Mutations in a minibinder against an Erythrobacter DUF6265 protein

The target was a DUF6265 domain-containing protein from an unclassified Erythrobacter.

Target sequence: MFLRVFAVAALLSLAQPAWGGETRSAEPGQVIAHASLSDLAWLEGRWLGPGIEDLPAQEAWLPPTGGVMVGTFIQQDPDGGVMFTEHMYLMREGDGLVLRLKHFGPELEGWEDKSESVSFPLLAVEGTTAYFDGMTYRREGDTLHVFVRMEEEGEPAGELAFHFSRAD

Starting binder sequence: MSKSFERRGYNYEFKGNGGVYSYVFPFGDKVLFIIIYKGRMRIVLAELKKEPKDEEELREEVKEIAEEEMEEFEEEVEEELEEEE

Folding the sequences together gives this model.
Amino acid sequence: MFLRVFAVAALLSLAQPAWGGETRSAEPGQVIAHASLSDLAWLEGRWLGPGIEDLPAQEAWLPPTGGVMVGTFIQQDPDGGVMFTEHMYLMREGDGLVLRLKHFGPELEGWEDKSESVSFPLLAVEGTTAYFDGMTYRREGDTLHVFVRMEEEGEPAGELAFHFSRAD
Amino acid sequence: MSKSFERRGYNYEFKGNGGVYSYVFPFGDKVLFIIIYKGRMRIVLAELKKEPKDEEELREEVKEIAEEEMEEFEEEVEEELEEEE
């Protein structure tokens, strides 16, 4: 057995595991995935679980209606109040989909200006996994996983992970 | 006075040139920010430069870090927007 063969195999192994995070990033010139709302209808429902710092969180999605899916996210604070919420639209953009959202404080103070929102283009769909730019949704039965990219000093720094159970 | 100092999730809001910063979470030995500029969002982890004695020192240190992160983020977003032609 020769070191050269082992080194080549080790390089291939390291390259693949090093890219093993759950989120994906858009590449320059990347074409947005061709998809329809029916491809993501499995998001529908109310989902409960620990959120940021194990503080309680919820997410809910209405079924496709009027060309969009409308959703909301609630993060609770340590005292059980609302820390912030999100109001979300999953909607068509060209031949693909985009998730757009706005953030609100506990008194319904909007973070974004009236005409602005945060956008996450859909990059790929694989069964009941949807890869948006920096955010991944995966449903497994009555469990919904959401992963959101984090950065430190402009570099990837792991992911926030939400592991929800269906409430109803 | 109750207990020793504990870091909690905070709702900081500041605006730079059209940007918004909100929320500081204790995240192990780090703090977590959500920063937003011109429709782009970044979740940022950052290390504290020194252990704060109380909430006021924590808020001041977090504010300095957040302003730095937002300035860098704004520059990156502006470059991306200029290249989208």
């Amino acid at each position: 057995m020769f070191l050269r063969v082992f080194a080549v195999a080790a390089l291939l192994s390291l390259a693949q595991p090093a890219w093993g995070g759950e989120t994906r990033s858009a590449e320059p010139g990347q074409v947005i995935a061709h998809a329809s709302l029916s491809d993501l209808a499995w998001l529908e429902g109310r989902w409960l679980g620990p959120g940021i710092e194990d503080l309680p969180a919820q997410e809910a999605w209405l079924p496709p209606t009027g060309g969009v899916m409308v959703g909301t996210f609630i993060q609770q604070d340590p005292d059980g109040g609302v820390m912030f919420t999100e109001h979300m639209y999953l909607m068509r953009e060209g031949d693909g989909l985009v998730l757009r959202l706005k953030h609100f404080g506990p008194e319904l103070e909007g973070w974004e200006d009236k005409s602005e929102s945060v956008s996450f283009p859909l990059l790929a769909v694989e069964g009941t996994t949807a890869y948006f730019d920096g955010m991944t949704y995966r449903r497994e039965g009555d469990t919904l996983h959401v992963f959101v990219r984090m950065e430190e000093e402009g570099e990837p720094a792991g992911e926030l992970a939400f592991h929800f159970s269906r409430a109803d | 006075m109750s207990k020793s100092f504990e870091r909690r999730g905070y709702n900081y809001e500041f605006k730079g040139n059209g940007g918004v910063y909100s929320y500081v979470f204790p995240f192990g030995d780090k703090v977590l920010f959500i920063i937003i500029y011109k429709g782009r969002m970044r979740i940022v982890l950052a290390e504290l430069k020194k252990e704060p004695k109380d909430e006021e020192e924590l808020r001041e240190e977090v504010k300095e870090i957040a302003e730095e992160e937002m300035e860098e983020f704004e520059e990156e977003v502006e470059e991306e927007l200029e290249e989208e032609e």

All structures and outcomes below are computational predictions, and none was measured experimentally.

(1) The starting binder, the initial template for mutation, received K to L at position 15, K to P at 30 and I to V at 36. K15 had grazed target D113, K30 had paired with target E152, and I36 had contacted target E112 and V118. The result was a predicted loss for binding. The binder shifted, the salt bridge disappeared and V36 met target W111 instead, suggesting that the shorter side chains could not hold the original pose.

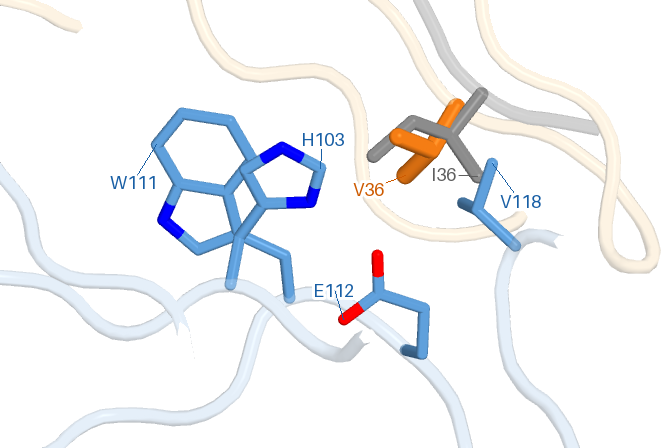
I to V at position 36 near target H103, W111, E112 and V118, with the old side chain gray, the new one orange and target residues blue. Here and below, any dashes link polar atoms that lie close in one sampled model; the description keeps to bonds found in a majority of the models.

(2) The mutations were F to L at position 25 in strand 2, and I to P at 43 and L to F at 45 in strand 4. F25 had covered target I52, M83 and F84. I43 had contacted target V148, M150 and L160, and both I43 and L45 had formed backbone hydrogen bonds with target E151. Predicted complex formation suffered greatly. In a shifted pose, L25 kept only M83, P43 lost V148, and F45 exchanged its hydrogen bond for contact with M150. Reduced hydrophobic coverage and proline's poor fit in strands probably contributed.

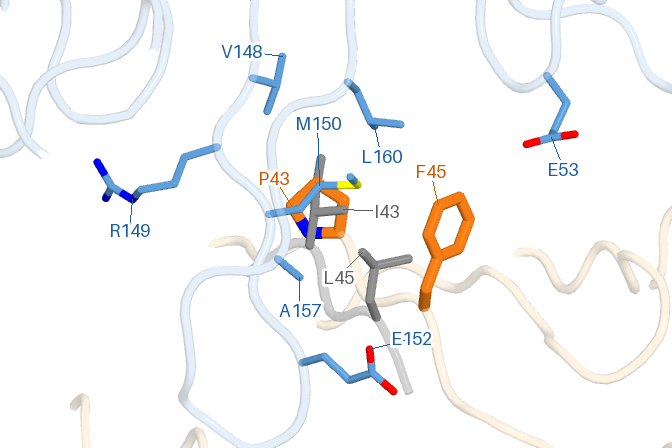
I to P at position 43 and L to F at 45, with target V148, M150 and L160.

(3) The same strand 4 residues, both bonded to the target E151 backbone, were changed from I to K at position 43 and L to K at 45. The modelled interaction suffered severely. No reliable pose emerged, plausibly because charged lysines suited the nonpolar surface around target M150 poorly.

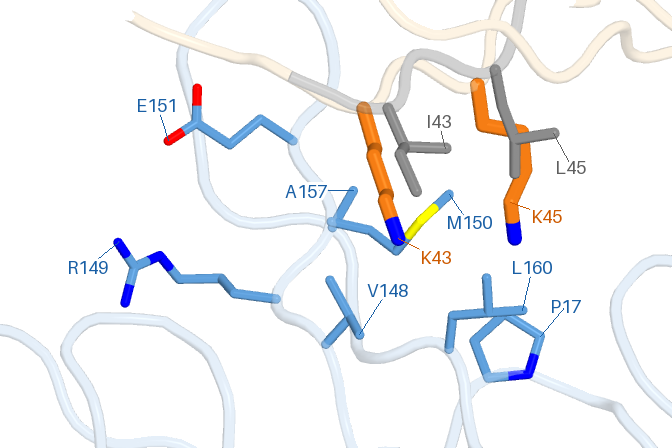
I to K at position 43 and L to K at 45, with target V148, M150, E151 and L160.

(4) This variant combined I to E at position 36 in strand 3 with M to L at 41 in strand 4. I36 had touched target E112 and V118, and M41 target V118 and F120. It was predicted to associate less readily than the template. The binder moved, L41 lost F120, and binder E36 and E76 approached target E116 and E151, respectively, suggesting charge repulsion.

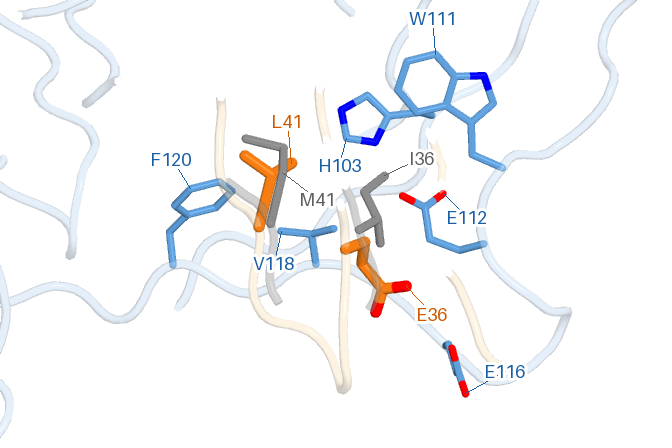
I to E at position 36 and M to L at 41, with target E116, V118 and F120.

(5) The mutations were Y to W at position 23, L to V at 32 and I to Y at 34. Y23 had contacted target M83, F84 and W111 and hydrogen-bonded to the M83 backbone, while L32 had touched target L160 and I34 target W111. Predicted binding was about the same. W23 preserved the tyrosine's contacts, V32 switched to target M150, and Y34 added F84 and L160. Losses at binder R8, F25 and F27 may have offset these additions.

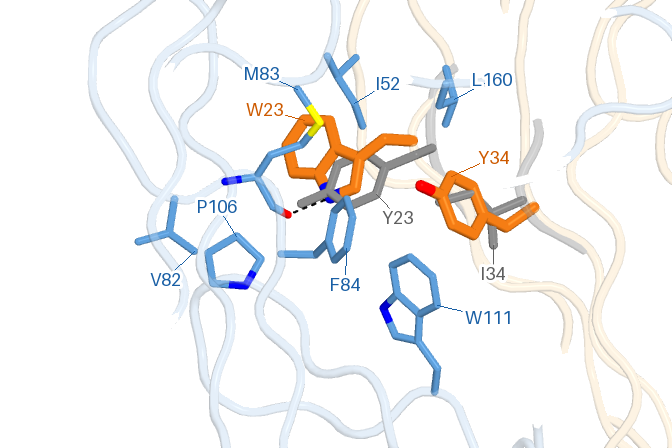
Y to W at position 23 and I to Y at 34, with target M83, F84, W111 and L160.

(6) Next came G to V at loop position 39 and E to Q at helix position 69. G39 had skimmed target S117, V118 and S119, and E69 target E153. These mutations made little difference to predicted binding. V39 gained a backbone hydrogen bond with S119, apparently of little value, and Q69 had no lasting contact.

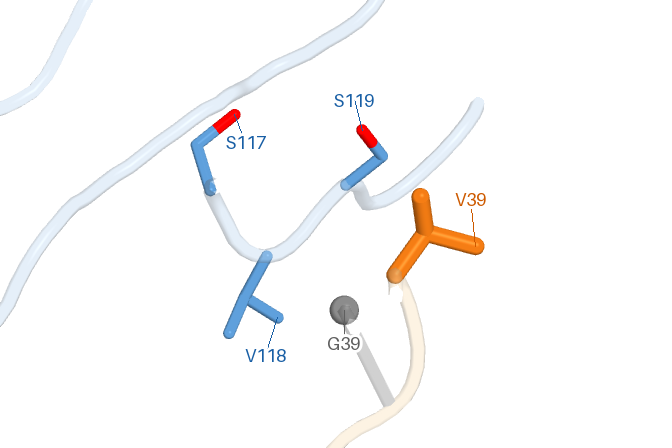
G to V at position 39, with target S117, V118 and S119.

(7) This variant carried R to F at loop position 8 and S to I at strand position 22. R8 had formed a salt bridge with target D79, and S22 had touched target W111. Modelled complex formation was essentially unchanged. Neither new residue engaged the target consistently, so both original contacts appeared dispensable.

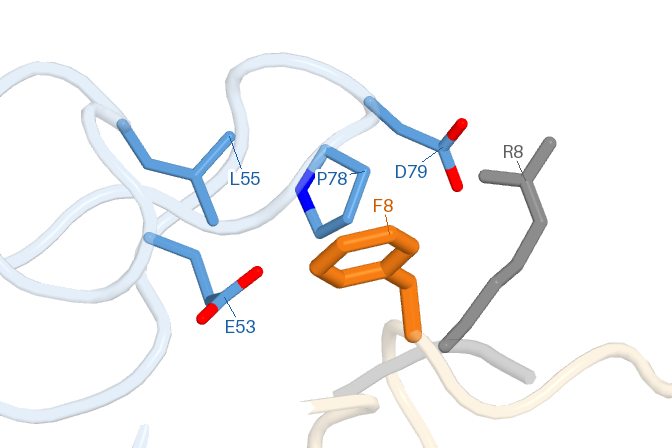
R to F at position 8, with target P78 and D79.

(8) The mutations were K to R at position 30, which had paired with target E152, and G to L at 39, which had brushed target S117 to S119. The predicted interaction suffered. R30 kept the salt bridge, and L39 contacted S117 and bonded to the S119 backbone. Binder Y23 lost target F84, but the contacts gave no clear explanation.

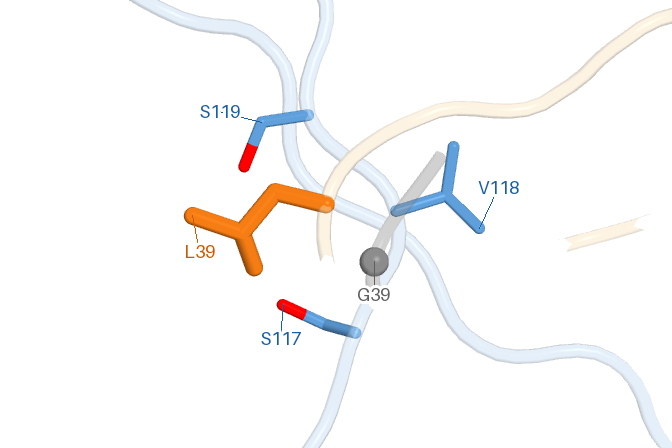
G to L at position 39, with target S117, V118 and S119.

(9) Strand 2 received S to Q at position 22 and F to H at 27. S22 had touched target W111, and F27 target E53, M150 and L160. The variant was predicted to associate about as readily as the template. Q22 lost its contact and H27 only grazed E53, but binder N11 gained a hydrogen bond to the target M83 backbone, which may have compensated.

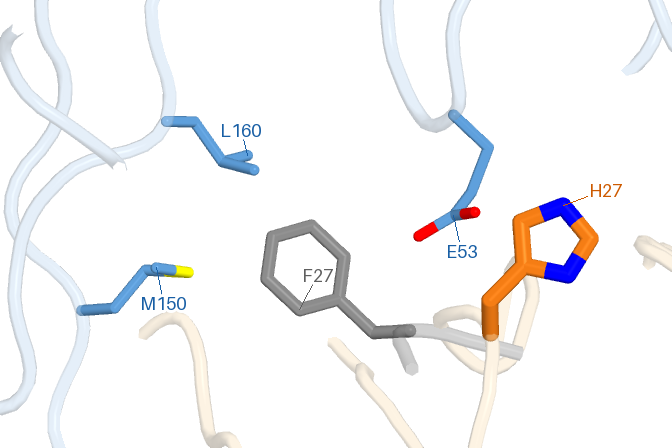
F to H at position 27, with target E53, M150 and L160.

(10) The mutations were R to M at position 8, I to F at 34 and R to F at 42. R8 and R42 had formed salt bridges with target D79 and E151, respectively, and I34 had contacted target W111. Predicted binding was weaker. The pose changed and both bridges disappeared, although F34 added target F84. Given variant 7, the R42 bridge was the likelier loss to matter.

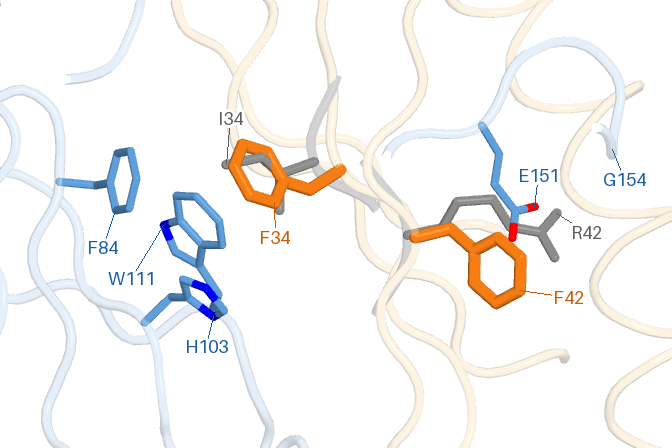
I to F at position 34 and R to F at 42, with target F84, W111 and E151.

(11) Strand 4 received R to V at position 42, the salt-bridge partner of target E151, and I to K at 43, which had lain against target V148, M150 and L160. This was a loss for modelled binding. The binder shifted, and K43 paired with target E86 but gave up V148, M150 and its backbone bond to E151. The new charge pair apparently could not replace these contacts and the R42 bridge.

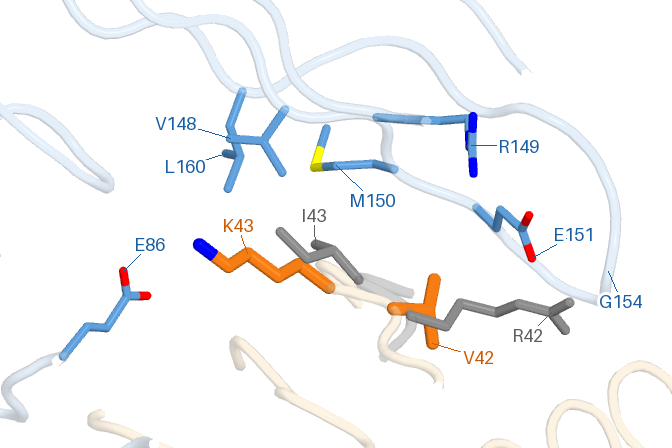
R to V at position 42 and I to K at 43, with target E86, V148, M150, E151 and L160.

(12) The mutations were Y to I at position 23, L to I at 32 and I to L at 36. Y23 had engaged target M83, F84 and W111, L32 target L160, and I36 target E112 and V118. Predicted complex formation showed no real difference. I23 kept its neighbours without the hydrogen bond to M83, I32 moved to target M150, and L36 touched W111 and E112. Nonpolar substitutes seemed adequate here.

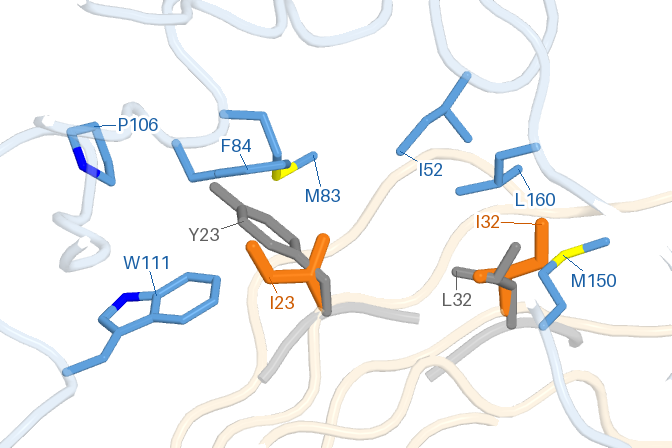
Y to I at position 23 and L to I at 32, with target M83, F84, W111, M150 and L160.

(13) This variant combined N to R at loop position 11 with Y to K at 21 and Y to H at 23 in strand 2. N11 had grazed target P106, Y21 had lacked a stable partner, and Y23 had engaged target M83, F84 and W111. The predicted interaction benefited greatly, and this variant replaced the starting binder as the template. R11 lay against P106 and hydrogen-bonded to the target V82 and M83 backbone. K21 bonded to the W111 backbone and paired with target D113, while H23 kept only W111. The new polar anchors probably helped, although no mutation was tested alone.

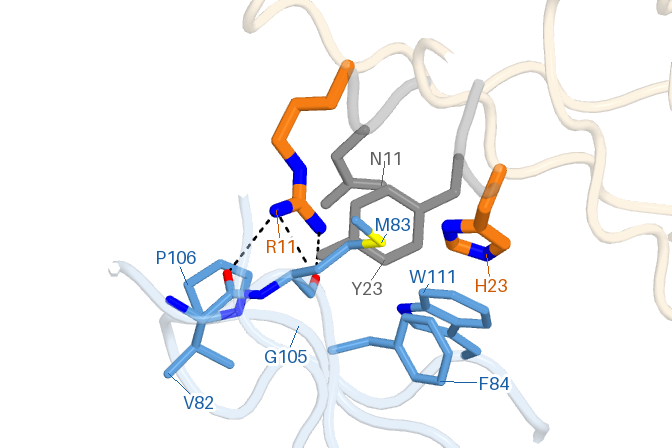
N to R at position 11 and Y to H at 23, with target V82, M83, P106 and W111.

(14) The mutations were I to T at position 34 and L to F at 45. In the new template, I34 had contacted target F84 and W111, and L45 target M150. The variant was predicted to associate far less readily. T34 lost F84, F45 added target E53, and binder G28 lost its backbone hydrogen bond to E53. Threonine was probably too small and polar for the aromatic patch, and phenylalanine may have crowded its site.

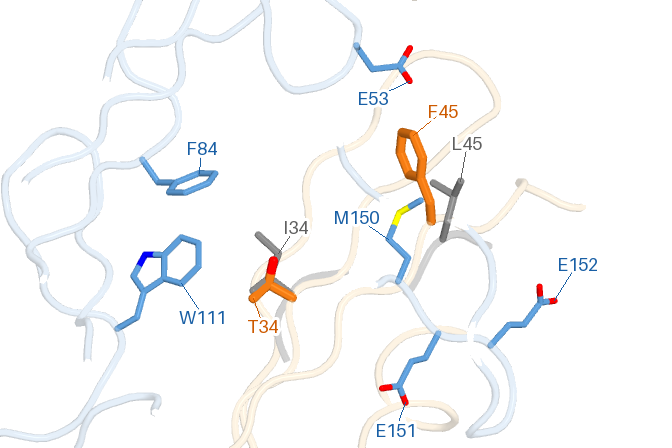
I to T at position 34 and L to F at 45, with target E53, F84, W111 and M150.

(15) The mutations were H to L at position 23, M to Y at 41 and I to Y at 43. H23 had touched target W111, M41 target V118 and F120, and I43 target V148, M150 and L160. Predicted binding was much weaker. Most of these contacts survived, but the binder shifted, Y43 lost L160, and binder R11 lost its hydrogen bonds to target V82 and M83. The bulky tyrosines may have displaced the sheet.

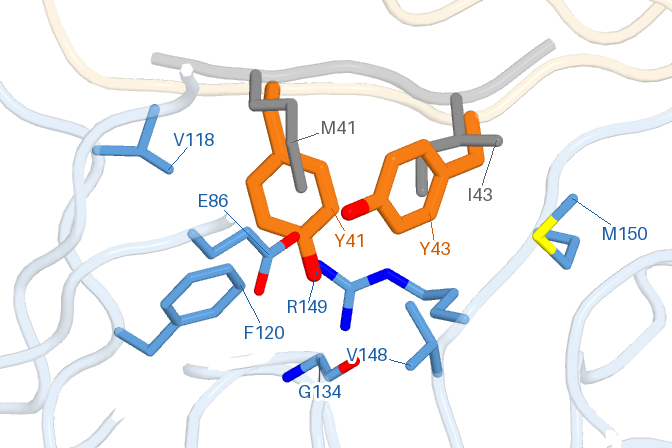
M to Y at position 41 and I to Y at 43, with target V118, F120, V148 and M150.

(16) This variant carried G to F at loop position 9, which had lacked a stable contact, and L to Y at 32 in strand 3, which had touched target I52. The result was a gain for predicted binding, and the variant became the template. F9 rested against target D77 and P78. Y32 spanned target I52, E53, M150 and L160 and hydrogen-bonded to E53, while binder F27 left I52 for target L55, P78 and M83. Both new rings plausibly filled unused space, although their effects were not separated.

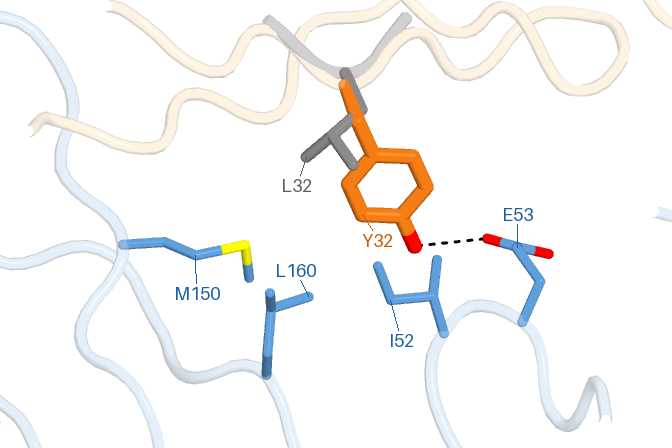
L to Y at position 32, with target I52, E53, M150 and L160.

Variant 16 was the best design overall, predicted with a confident interface to bind far better than the starting binder. It retained G to F at position 9, N to R at 11, Y to K at 21, Y to H at 23 and L to Y at 32.

Final binder sequence: MSKSFERRFYRYEFKGNGGVKSHVFPFGDKVYFIIIYKGRMRIVLAELKKEPKDEEELREEVKEIAEEEMEEFEEEVEEELEEEE

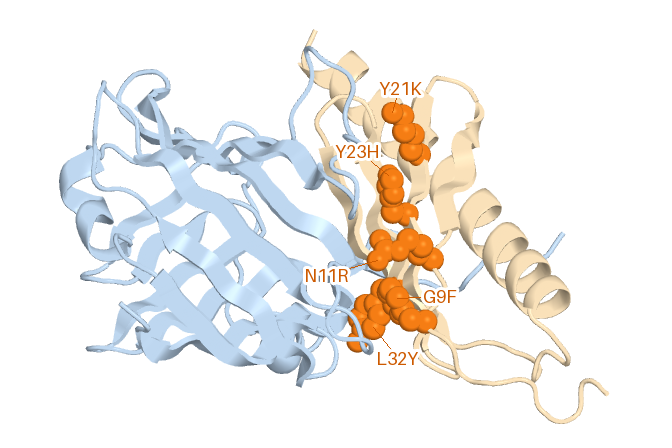
The final complex, with the target pale blue, the binder pale orange and side chains differing from the start as orange spheres.

The predictions favored a largely hydrophobic sheet face bordered by polar anchors. Binder F25 and I34 covered the target M83, F84 and W111 patch, with H23 and I36 also against W111. Medium-sized nonpolar side chains suited strand 4, where M41 met target V118 and F120, I43 met target M150 and L160 and bonded to the E151 backbone, and L45 met M150. Aromatics at binder positions 9 and 32 extended coverage to target P78 and I52, with the Y32 hydroxyl reaching target E53. At the edges, the predictions favored binder R11 against the target V82 and M83 backbone, and binder K21 and R42 opposite target D113 and E151.

Although always tested in combination, the mutations to avoid on these predictions were lysine, proline or tyrosine at binder position 43, lysine or phenylalanine at 45, threonine at 34, glutamate at 36 and removal of the positive charge at 42.